User: The target is molybdopterin adenylyltransferase from Actinomycetes.

Target sequence: MSYDLTGTGARIIVVNDRVISGERSDKAGPAARARIEEAGLSPVDLAVVAEDAGQVRTALAAALETPARLVLVLGGTGFNRRDRVPEEVRAVIEVELPGIAEQIRAHGLENTPLSSLSREVVGVTSRDAHGALVVASPGSRGGASDTLDVVVPLLPHVLAQLDEE

Starting antibody Fv, each chain numbered sequentially: VH: EVQLVESGGGLVQPGGSLRLSCAASGFTRSIKRMNWVRQAPGKGLEWVSYISKNGSIIYYADSVKGRFTISRDNAKNSLYLQMNSLRAEDTAVYYCAREDYTEDDSEIWDHWGQGTLVTVSS VL: DIQLTQSPSSLSASVGDRVTITCQASQDIYDDLNWYQQKPGKAPKLLIYDATSLQTGVPSRFSGSGSGTDFTFTISSLQPEDIATYYCQQNLTTSGYTFGGGTKVEIK

Modelled complex:
């Protein structure tokens, strides 16, 4: 029944202007990488980009050129002009899984009613064994943790279904 | 303002079982990532187990894996540690600790209980 | 697993002395290193988080520095109430949260 995640690759894309500028260290990316590795995935690679639709698009394209089966995008999920991650993620997914996104928001509501303002998107890039699960997640360390609490237990089931084709 | 109170410790024979509880009280939401940490008499702190907010992710230290089970009941603001097949080396004060994050996105263990003593002795 | 090597295991100092404790991680843990104080018979209390940040309500004589693998905890002027065992803790990984071996601080 369960898909074995051992040796399954992942990519993390941190979308944060303050990290790029050096104004802040990246707290969310390394913690998310550690959690994904603890679940058995490897290799887990991390990239940091600006809050810019073009940079997000380029980073997503690069991630999808690898064998990675999980692509986690941290940040850019609000509704300001610079918050373009949901749109860029929708552009690369074939099948959206809105139930997972709703679970992530519900999990975040345990901490703050502001979770309702976040525009998480989750979907698969294709309907076969080449498909990857792509997740647009809040960019904070706590938000990334909430996302992974939901996504990691579901990932074996998602990949098992994709691999049936 | 948040207080954590462990209970359920006591004297038990090797091979026996014991169930620890950690009750959270206070003003704020109490659904947080939780840990059990133990400290043998005169020794340092040893992490034992972790449980995520919704219980979907659980980890154990190798020394207790297969014998201990962490669980939670969020409706009761309670955390549990079921300890089976107890050994003398499990003798320790057991603490529950709550994780949270700061305004600047740092993950901390901001609250600890007072501890409950477990003694495993023939 | 990440290992934390804490030095010294114990020390004895006079009131007013500067006290320094070190913690070395077996791999890069960025700034995910916390410092706790544990007084006899009590639960640990968080003093410093993220290597350098002072927890609310903690006296300013306590400080932390370092990043990566090498970390230092300092008491600028030791007070009688600072008699305790001090622990470093890495918080990068979810499983296997690792504590240092502790440093017992006593007054001469």
């Amino acid at each position: 029944m369960s898909y074995d995640l051992t040796g399954t690759g992942a990519r993390i894309i941190v979308v944060n202007d303050r990290v790029i500028s050096g104004e802040r260290s990246d707290k969310a990316g390394p913690a998310a990488r550690a959690r994904i590795e603890e679940a058995g995935l490897s290799p887990v690679d991390l990239a940091v980009v600006a809050e810019d639709a073009g940079q997000v698009r380029t980073a997503l394209a690069a991630a999808l050129e690898t064998p990675a089966r999980l692509v986690l995008v941290l940040g850019g999920t609000g509704f300001n002009r610079r918050d373009r991650v949901p749109e860029e993620v929708r552009a690369v997914i074939e099948v959206e899984l809105p139930g997972i996104a709703e679970q992530i928001r519900a999990h975040g509501l345990e901490n703050t009613p502001l979770s309702s303002l976040s525009r998480e998107v989750v979907g698969v890039t294709s309907r076969d064994a080449h498909g990857a699960l792509v997740v647009a997640s809040p960019g904070s360390r706590g938000g990334a943790s909430d996302t992974l609490d939901v996504v990691v237990p579901l990932l074996p089931h998602v990949l098992a279904q994709l691999d049936e084709e | 303002e948040v207080q954590l109170v462990e209970s359920g410790g006591g004297l038990v024979q090797p091979g026996g079982s014991l169930r620890l509880s950690c009750a959270a009280s206070g003003f704020t939401r109490s659904i947080k990532r939780m840990n059990w940490v133990r400290q043998a008499p005169g020794k340092g702190l040893e992490w034992v187990s972790y449980i995520s907010k919704n219980g979907s992710i659980i980890y154990y230290a190798d020394s207790v894996k297969g014998r201990f089970t962490i669980s939670r009941d969020n409706a009761k603001n309670s955390l549990y540690l079921q300890m089976n097949s107890l050994r003398a080396e499990d003798t320790a004060v057991y603490y529950c600790a709550r994780e949270d994050y700061t305004e600047d996105d740092s993950e901390i263990w901001d609250h600890w209980g007072q501890g409950t003593l477990v003694t495993v002795s023939s | 697993d990440i290992q934390l090597t804490q030095s010294p295991s114990s020390l004895s100092a006079s009131v007013g002395d500067r006290v320094t404790i070190t913690c070395q991680a077996s791999q890069d843990i960025y700034d995910d290193l916390n410092w706790y104080q544990q007084k006899p018979g009590k639960a640990p209390k968080l003093l410093i988080y993220d290597a350098t940040s002072l927890q609310t309500g903690v006296p300013s004589r306590f400080s932390g520095s370092g990043s990566g693998t090498d970390f230092t905890f300092t008491i600028s002027s030791l007070q009688p109430e600072d008699i305790a065992t001090y622990y470093c803790q890495q918080n990068l990984t979810t499983s296997g949260y690792t504590f240092g071996g502790g440093t017992k601080v006593e007054i001469k």

Every structure and binding effect discussed here is a computed prediction rather than a measurement.

What does heavy R33→H/light D31→Y do?

Expert: This mutant underperforms the starting design in silico. Heavy R33 forms salt bridges with target D146 and D149, whereas histidine holds no steady contact. Light 31 gives up its salt bridge to target K27 to lie against E23, and the pose shifts. The lost charge pairs probably matter, though the replacements cannot be judged separately.

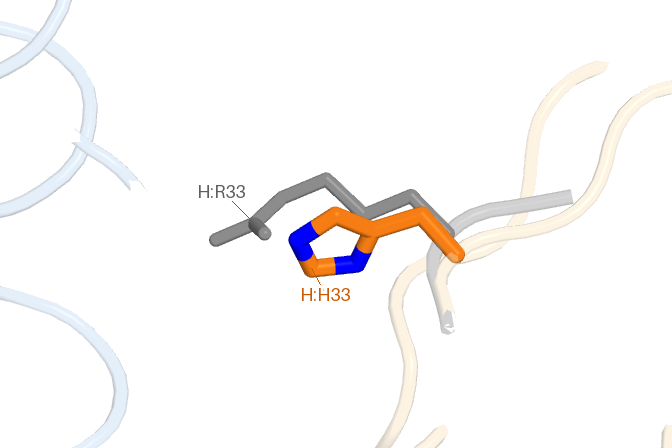
Heavy R33→H, with the old binder overlaid on the new pose and no target residue near enough to draw; close-ups show old side chains gray, new ones orange and target residues blue. Here and below, any dashes link polar atoms that lie close in one sampled model; only those that persist from model to model count as bonds in the text.

User: What about heavy S56→T?

Expert: Predicted affinity is essentially unchanged. Threonine keeps serine's hydrogen bond to the target D149 backbone and adds packing against P153, while light T94 loses a hydrogen bond to target E38. The starting design remains the running best.

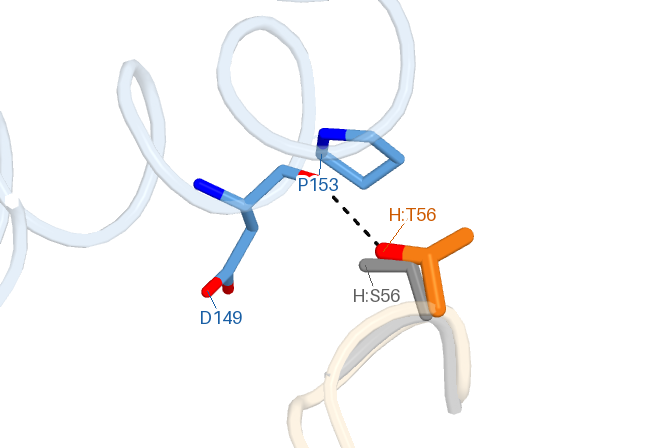
Heavy S56→T with target D149 and P153.

User: And heavy E103→P, in CDR-H3?

Expert: The calculation disfavors it. Neither residue touches the target steadily, so contacts do not explain this. Proline restricts the backbone and may strain the loop.

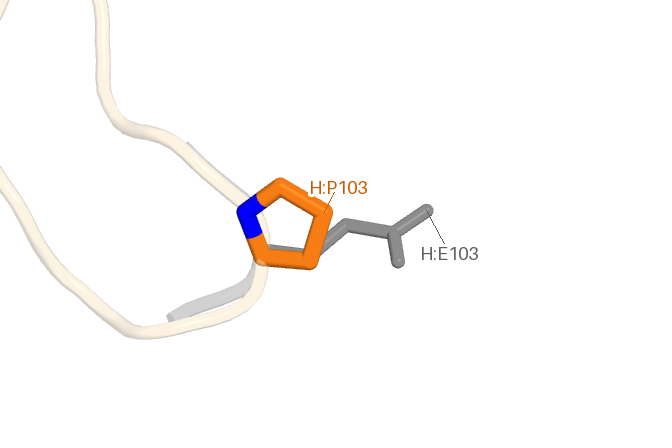
Heavy E103→P, with no target residue near enough to draw.

User: How does light D50→E fare?

Expert: Predicted affinity is lower. Glutamate retains the salt bridge to target K27 and also packs against it, so the contacts offer no clear cause. Perhaps the longer side chain costs more to hold in place.

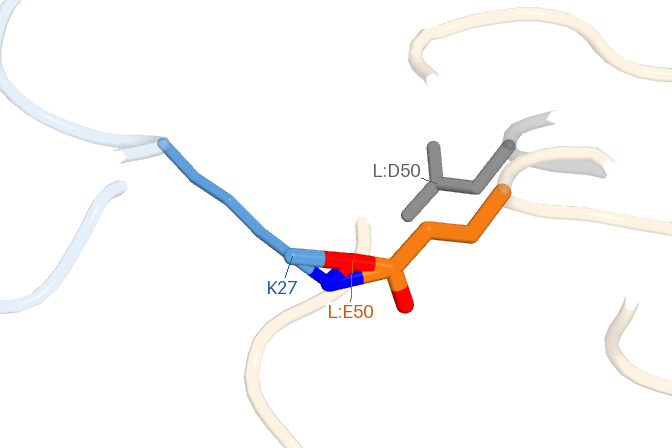
Light D50→E with target K27.

User: What happens with heavy R33→E/light Y30→W?

Expert: The modelled interface deteriorates. Glutamate at heavy 33 loses the salt bridges to target D146 and D149, acids that would be expected to repel it. Light Y30 rests on target P30, but in the shifted pose tryptophan meets G22, R24 and S25 instead. Both mutants lacking heavy R33 change pose, suggesting an anchoring role, although each has a second replacement.

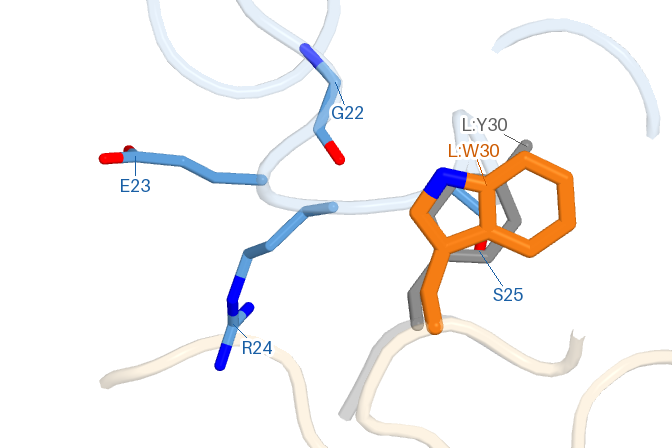
Light Y30→W with target G22, E23, R24 and S25, the old binder overlaid on the new pose.

User: What about light D31→T?

Expert: It is favored by the calculation and becomes the running best. The salt bridge to target K27 turns into a hydrogen bond. Elsewhere, the heavy I31 backbone gains a hydrogen bond to target N111, and light T94 packs against target R35. Since light D50 already pairs with K27, a small neutral partner may suffice here.

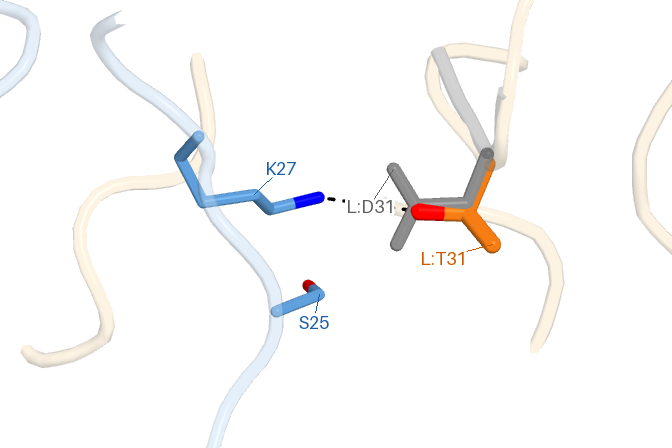
Light D31→T with target S25 and K27.

User: And heavy E107→L/light T93→Y on that background?

Expert: The modelled interface improves, making this the running best. Heavy 107 exchanges a salt bridge with target R141 for packing against it, while light D32 still supplies a countercharge. Light T93 only grazes target A34 and E38, whereas tyrosine lies against both. Fuller coverage of that helix may help, but either replacement could be responsible.

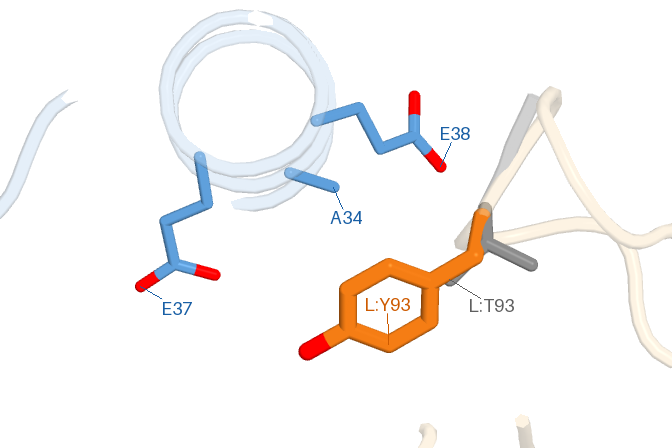
Light T93→Y with target A34, E37 and E38.

User: What does light N91→W/light L92→D do?

Expert: Predicted affinity is far lower, and the mutant cannot be placed on the target with confidence. In the running best, the light N91 backbone hydrogen-bonds to target R141 and light L92 covers target P30 and A34. Tryptophan may crowd the site, and aspartate is a poor chemical match for a nonpolar patch, but both explanations are tentative.

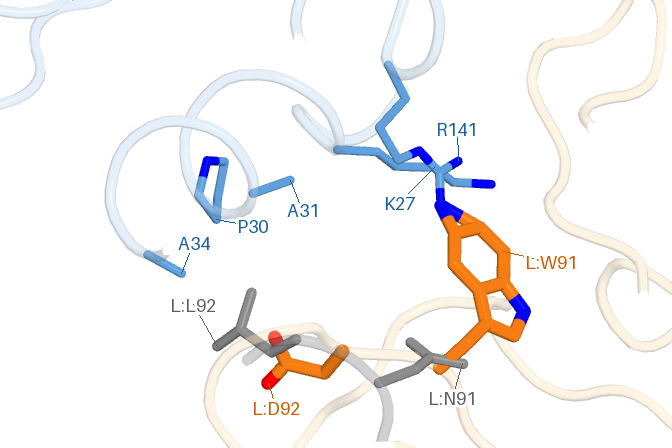
Light N91→W/light L92→D with target K27, P30, A31, A34 and R141.

User: How about heavy D105→G/light L92→F?

Expert: The calculation strongly disfavors it. Heavy D105 packs against target K27, S140 and R141 and hydrogen-bonds to the R141 backbone; glycine manages only a backbone hydrogen bond with G142. Phenylalanine at light 92 still covers target P30 and A34 and adds contacts with A31 and R141. The missing aspartate seems the likelier cause, but it is not isolated.

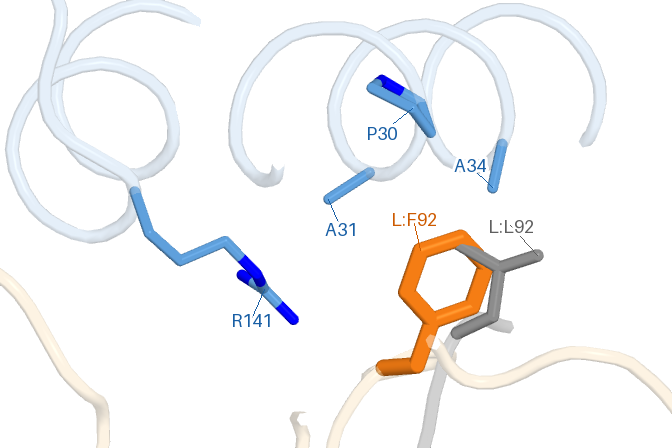
Light L92→F with target P30, A31, A34 and R141.

User: And heavy R29→K/light D32→R?

Expert: This mutant underperforms in silico. Either residue at heavy 29 merely brushes target E110. Light 32, however, loses its salt bridge to target R141 and puts a positive charge near it. That repulsion plausibly outweighs the new arginine's hydrogen bonds to the backbone of target D26 and K27.

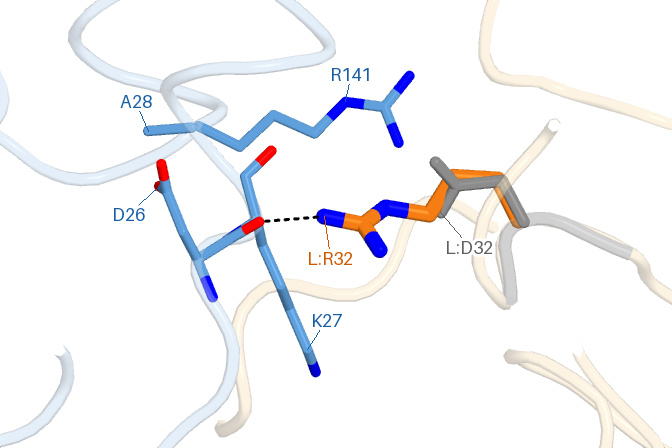
Light D32→R with target D26, K27, A28 and R141.

User: What about heavy N54→S?

Expert: The modelled interface is about as good as before. Asparagine packs against target H107 and serine hardly reaches it, so that contact appears to contribute little. The running best keeps asparagine.

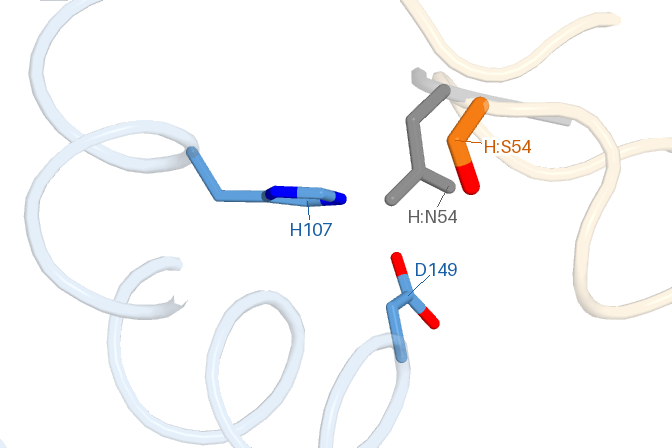
Heavy N54→S with target H107 and D149.

User: How does light T94→P compare?

Expert: It performs on a par with the running best in silico and is not carried forward. Proline has no backbone NH, and the backbone hydrogen bond to target E38 disappears. Its ring packs against target R35 and E38, which may compensate.

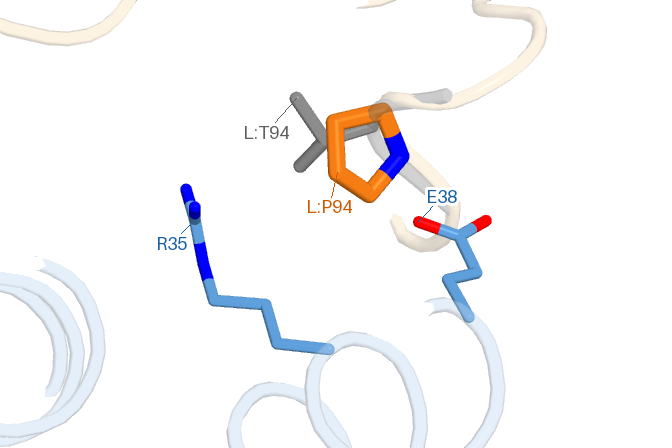
Light T94→P with target R35 and E38.

User: And heavy I31→N?

Expert: Predicted affinity stays about level, so the running best stands. Isoleucine packs against target E110 and hydrogen-bonds to N111 through its backbone, while asparagine only skims both. A large hydrophobic side chain seems unnecessary here.

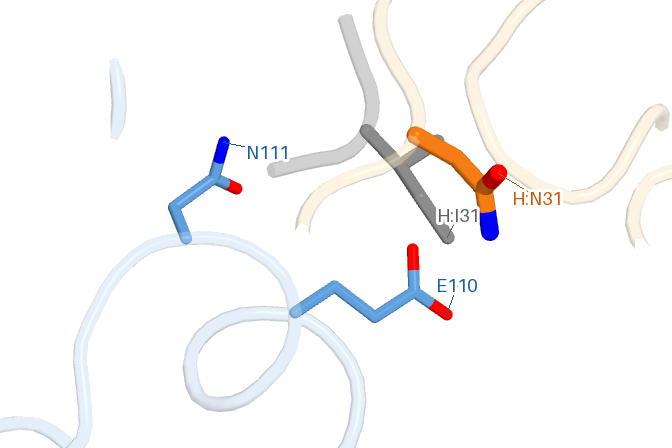
Heavy I31→N with target E110 and N111.

User: What happens with heavy S30→K/light Y93→L?

Expert: The modelled interface deteriorates sharply. Lysine loses heavy S30's faint contact with target E110 and N111, and neighboring heavy I31 loses its hydrogen bond to N111. Leucine at light 93 scarcely reaches target A34 and E38, which tyrosine covers. Either loss could contribute.

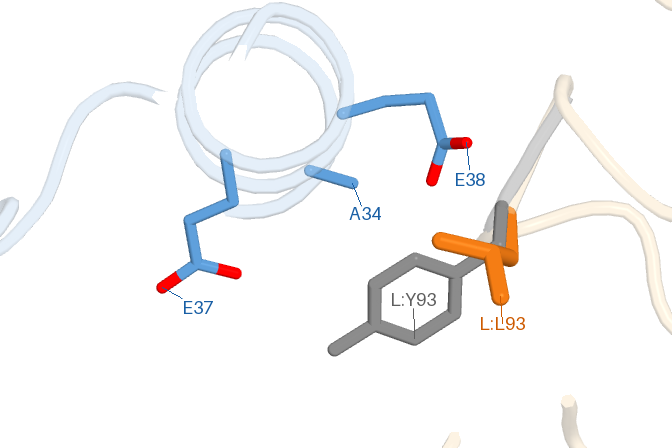
Light Y93→L with target A34, E37 and E38.

User: What about light L92→V?

Expert: Predicted affinity is lower. Leucine sits against target P30 and A34, but the shorter valine loses P30 and only grazes A34. Light N91 gains a hydrogen bond to target R141, apparently too little to offset this. The nonpolar patch seems to need leucine's reach.

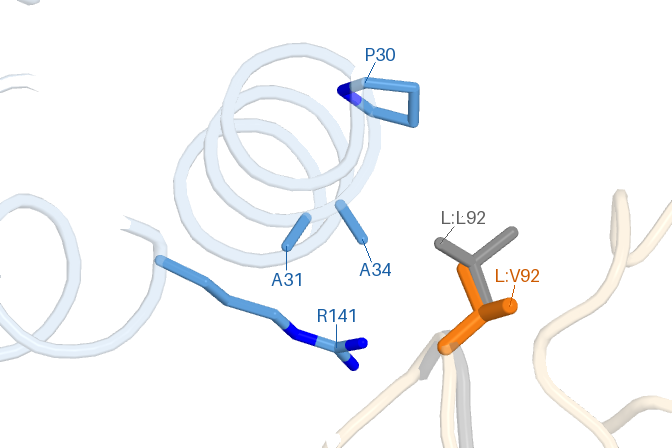
Light L92→V with target P30, A31, A34 and R141.

User: And heavy I31→S/light N91→L?

Expert: This mutant outperforms in silico and becomes the running best. Heavy 31 stops packing against target E110, but both positions keep their backbone hydrogen bonds, heavy 31 to target N111 and light 91 to target R141. In CDR-H3, heavy D104 and S106 gain hydrogen bonds to target K27, and heavy D105 gains one to target G142. The benefit may therefore be indirect, and cannot be assigned to either replacement.

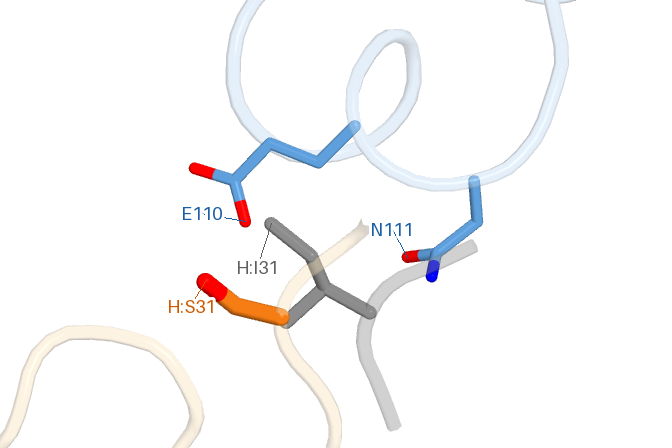
Heavy I31→S with target E110 and N111.

User: What does light Y93→L/light S95→K do?

Expert: It is heavily disfavored by the calculation. Light Y93 packs against target A34 and E38, and light S95 hydrogen-bonds to E38 through both backbone and side chain. Neither new residue holds a steady contact, even though lysine could in principle pair with glutamate. Heavy-chain hydrogen bonds to target N111 and K27 also vanish. Fit at E38 may matter more than charge, though the replacements are not separated.

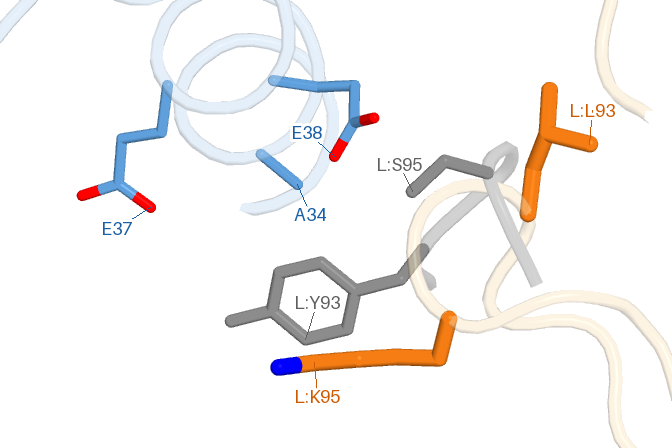
Light Y93→L/light S95→K with target A34, E37 and E38.

User: Which design is best overall?

Expert: The one carrying heavy I31→S/heavy E107→L/light D31→T/light T93→Y/light N91→L. Its predicted affinity is far higher than the starting design's, and its interface is modelled with confidence.

Final sequence: VH: EVQLVESGGGLVQPGGSLRLSCAASGFTRSSKRMNWVRQAPGKGLEWVSYISKNGSIIYYADSVKGRFTISRDNAKNSLYLQMNSLRAEDTAVYYCAREDYTEDDSLIWDHWGQGTLVTVSS VL: DIQLTQSPSSLSASVGDRVTITCQASQDIYTDLNWYQQKPGKAPKLLIYDATSLQTGVPSRFSGSGSGTDFTFTISSLQPEDIATYYCQQLLYTSGYTFGGGTKVEIK

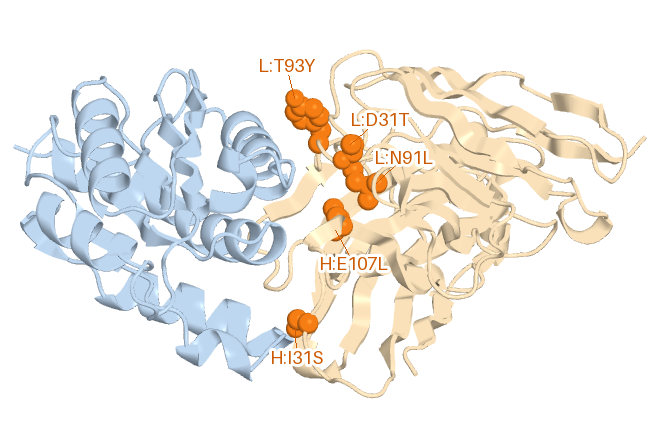
The whole final complex, with the target pale blue, the binder pale orange and side chains that differ from the start as orange spheres.

User: What does this target want from a binder?

Expert: The predictions favor positive charge at heavy R33 and K53, facing the acidic target helix that bears D146 and D149. Target R141 suits an acid at light D32, surrounded by packing from heavy Y101, D105 and L107. Target K27 suits the short acids light D50 and heavy D104, with a hydroxyl from heavy S106; light 31 does better as threonine than aspartate.

Along the target helix from P30 to E38, the calculation favors leucine at light 92, tyrosine at light 93 and a small hydrogen-bonding serine at light 95. Heavy 31, 54 and 56 and light 94 tolerate the alternatives tried.

The predictions argue against proline at heavy 103, glutamate at light 50 and valine at light 92. On the weaker evidence of paired replacements, they also discourage removing heavy R33 or D105, reversing the charge at light 32, combining a bulky light 91 with an acidic light 92, and giving up light Y93 or S95.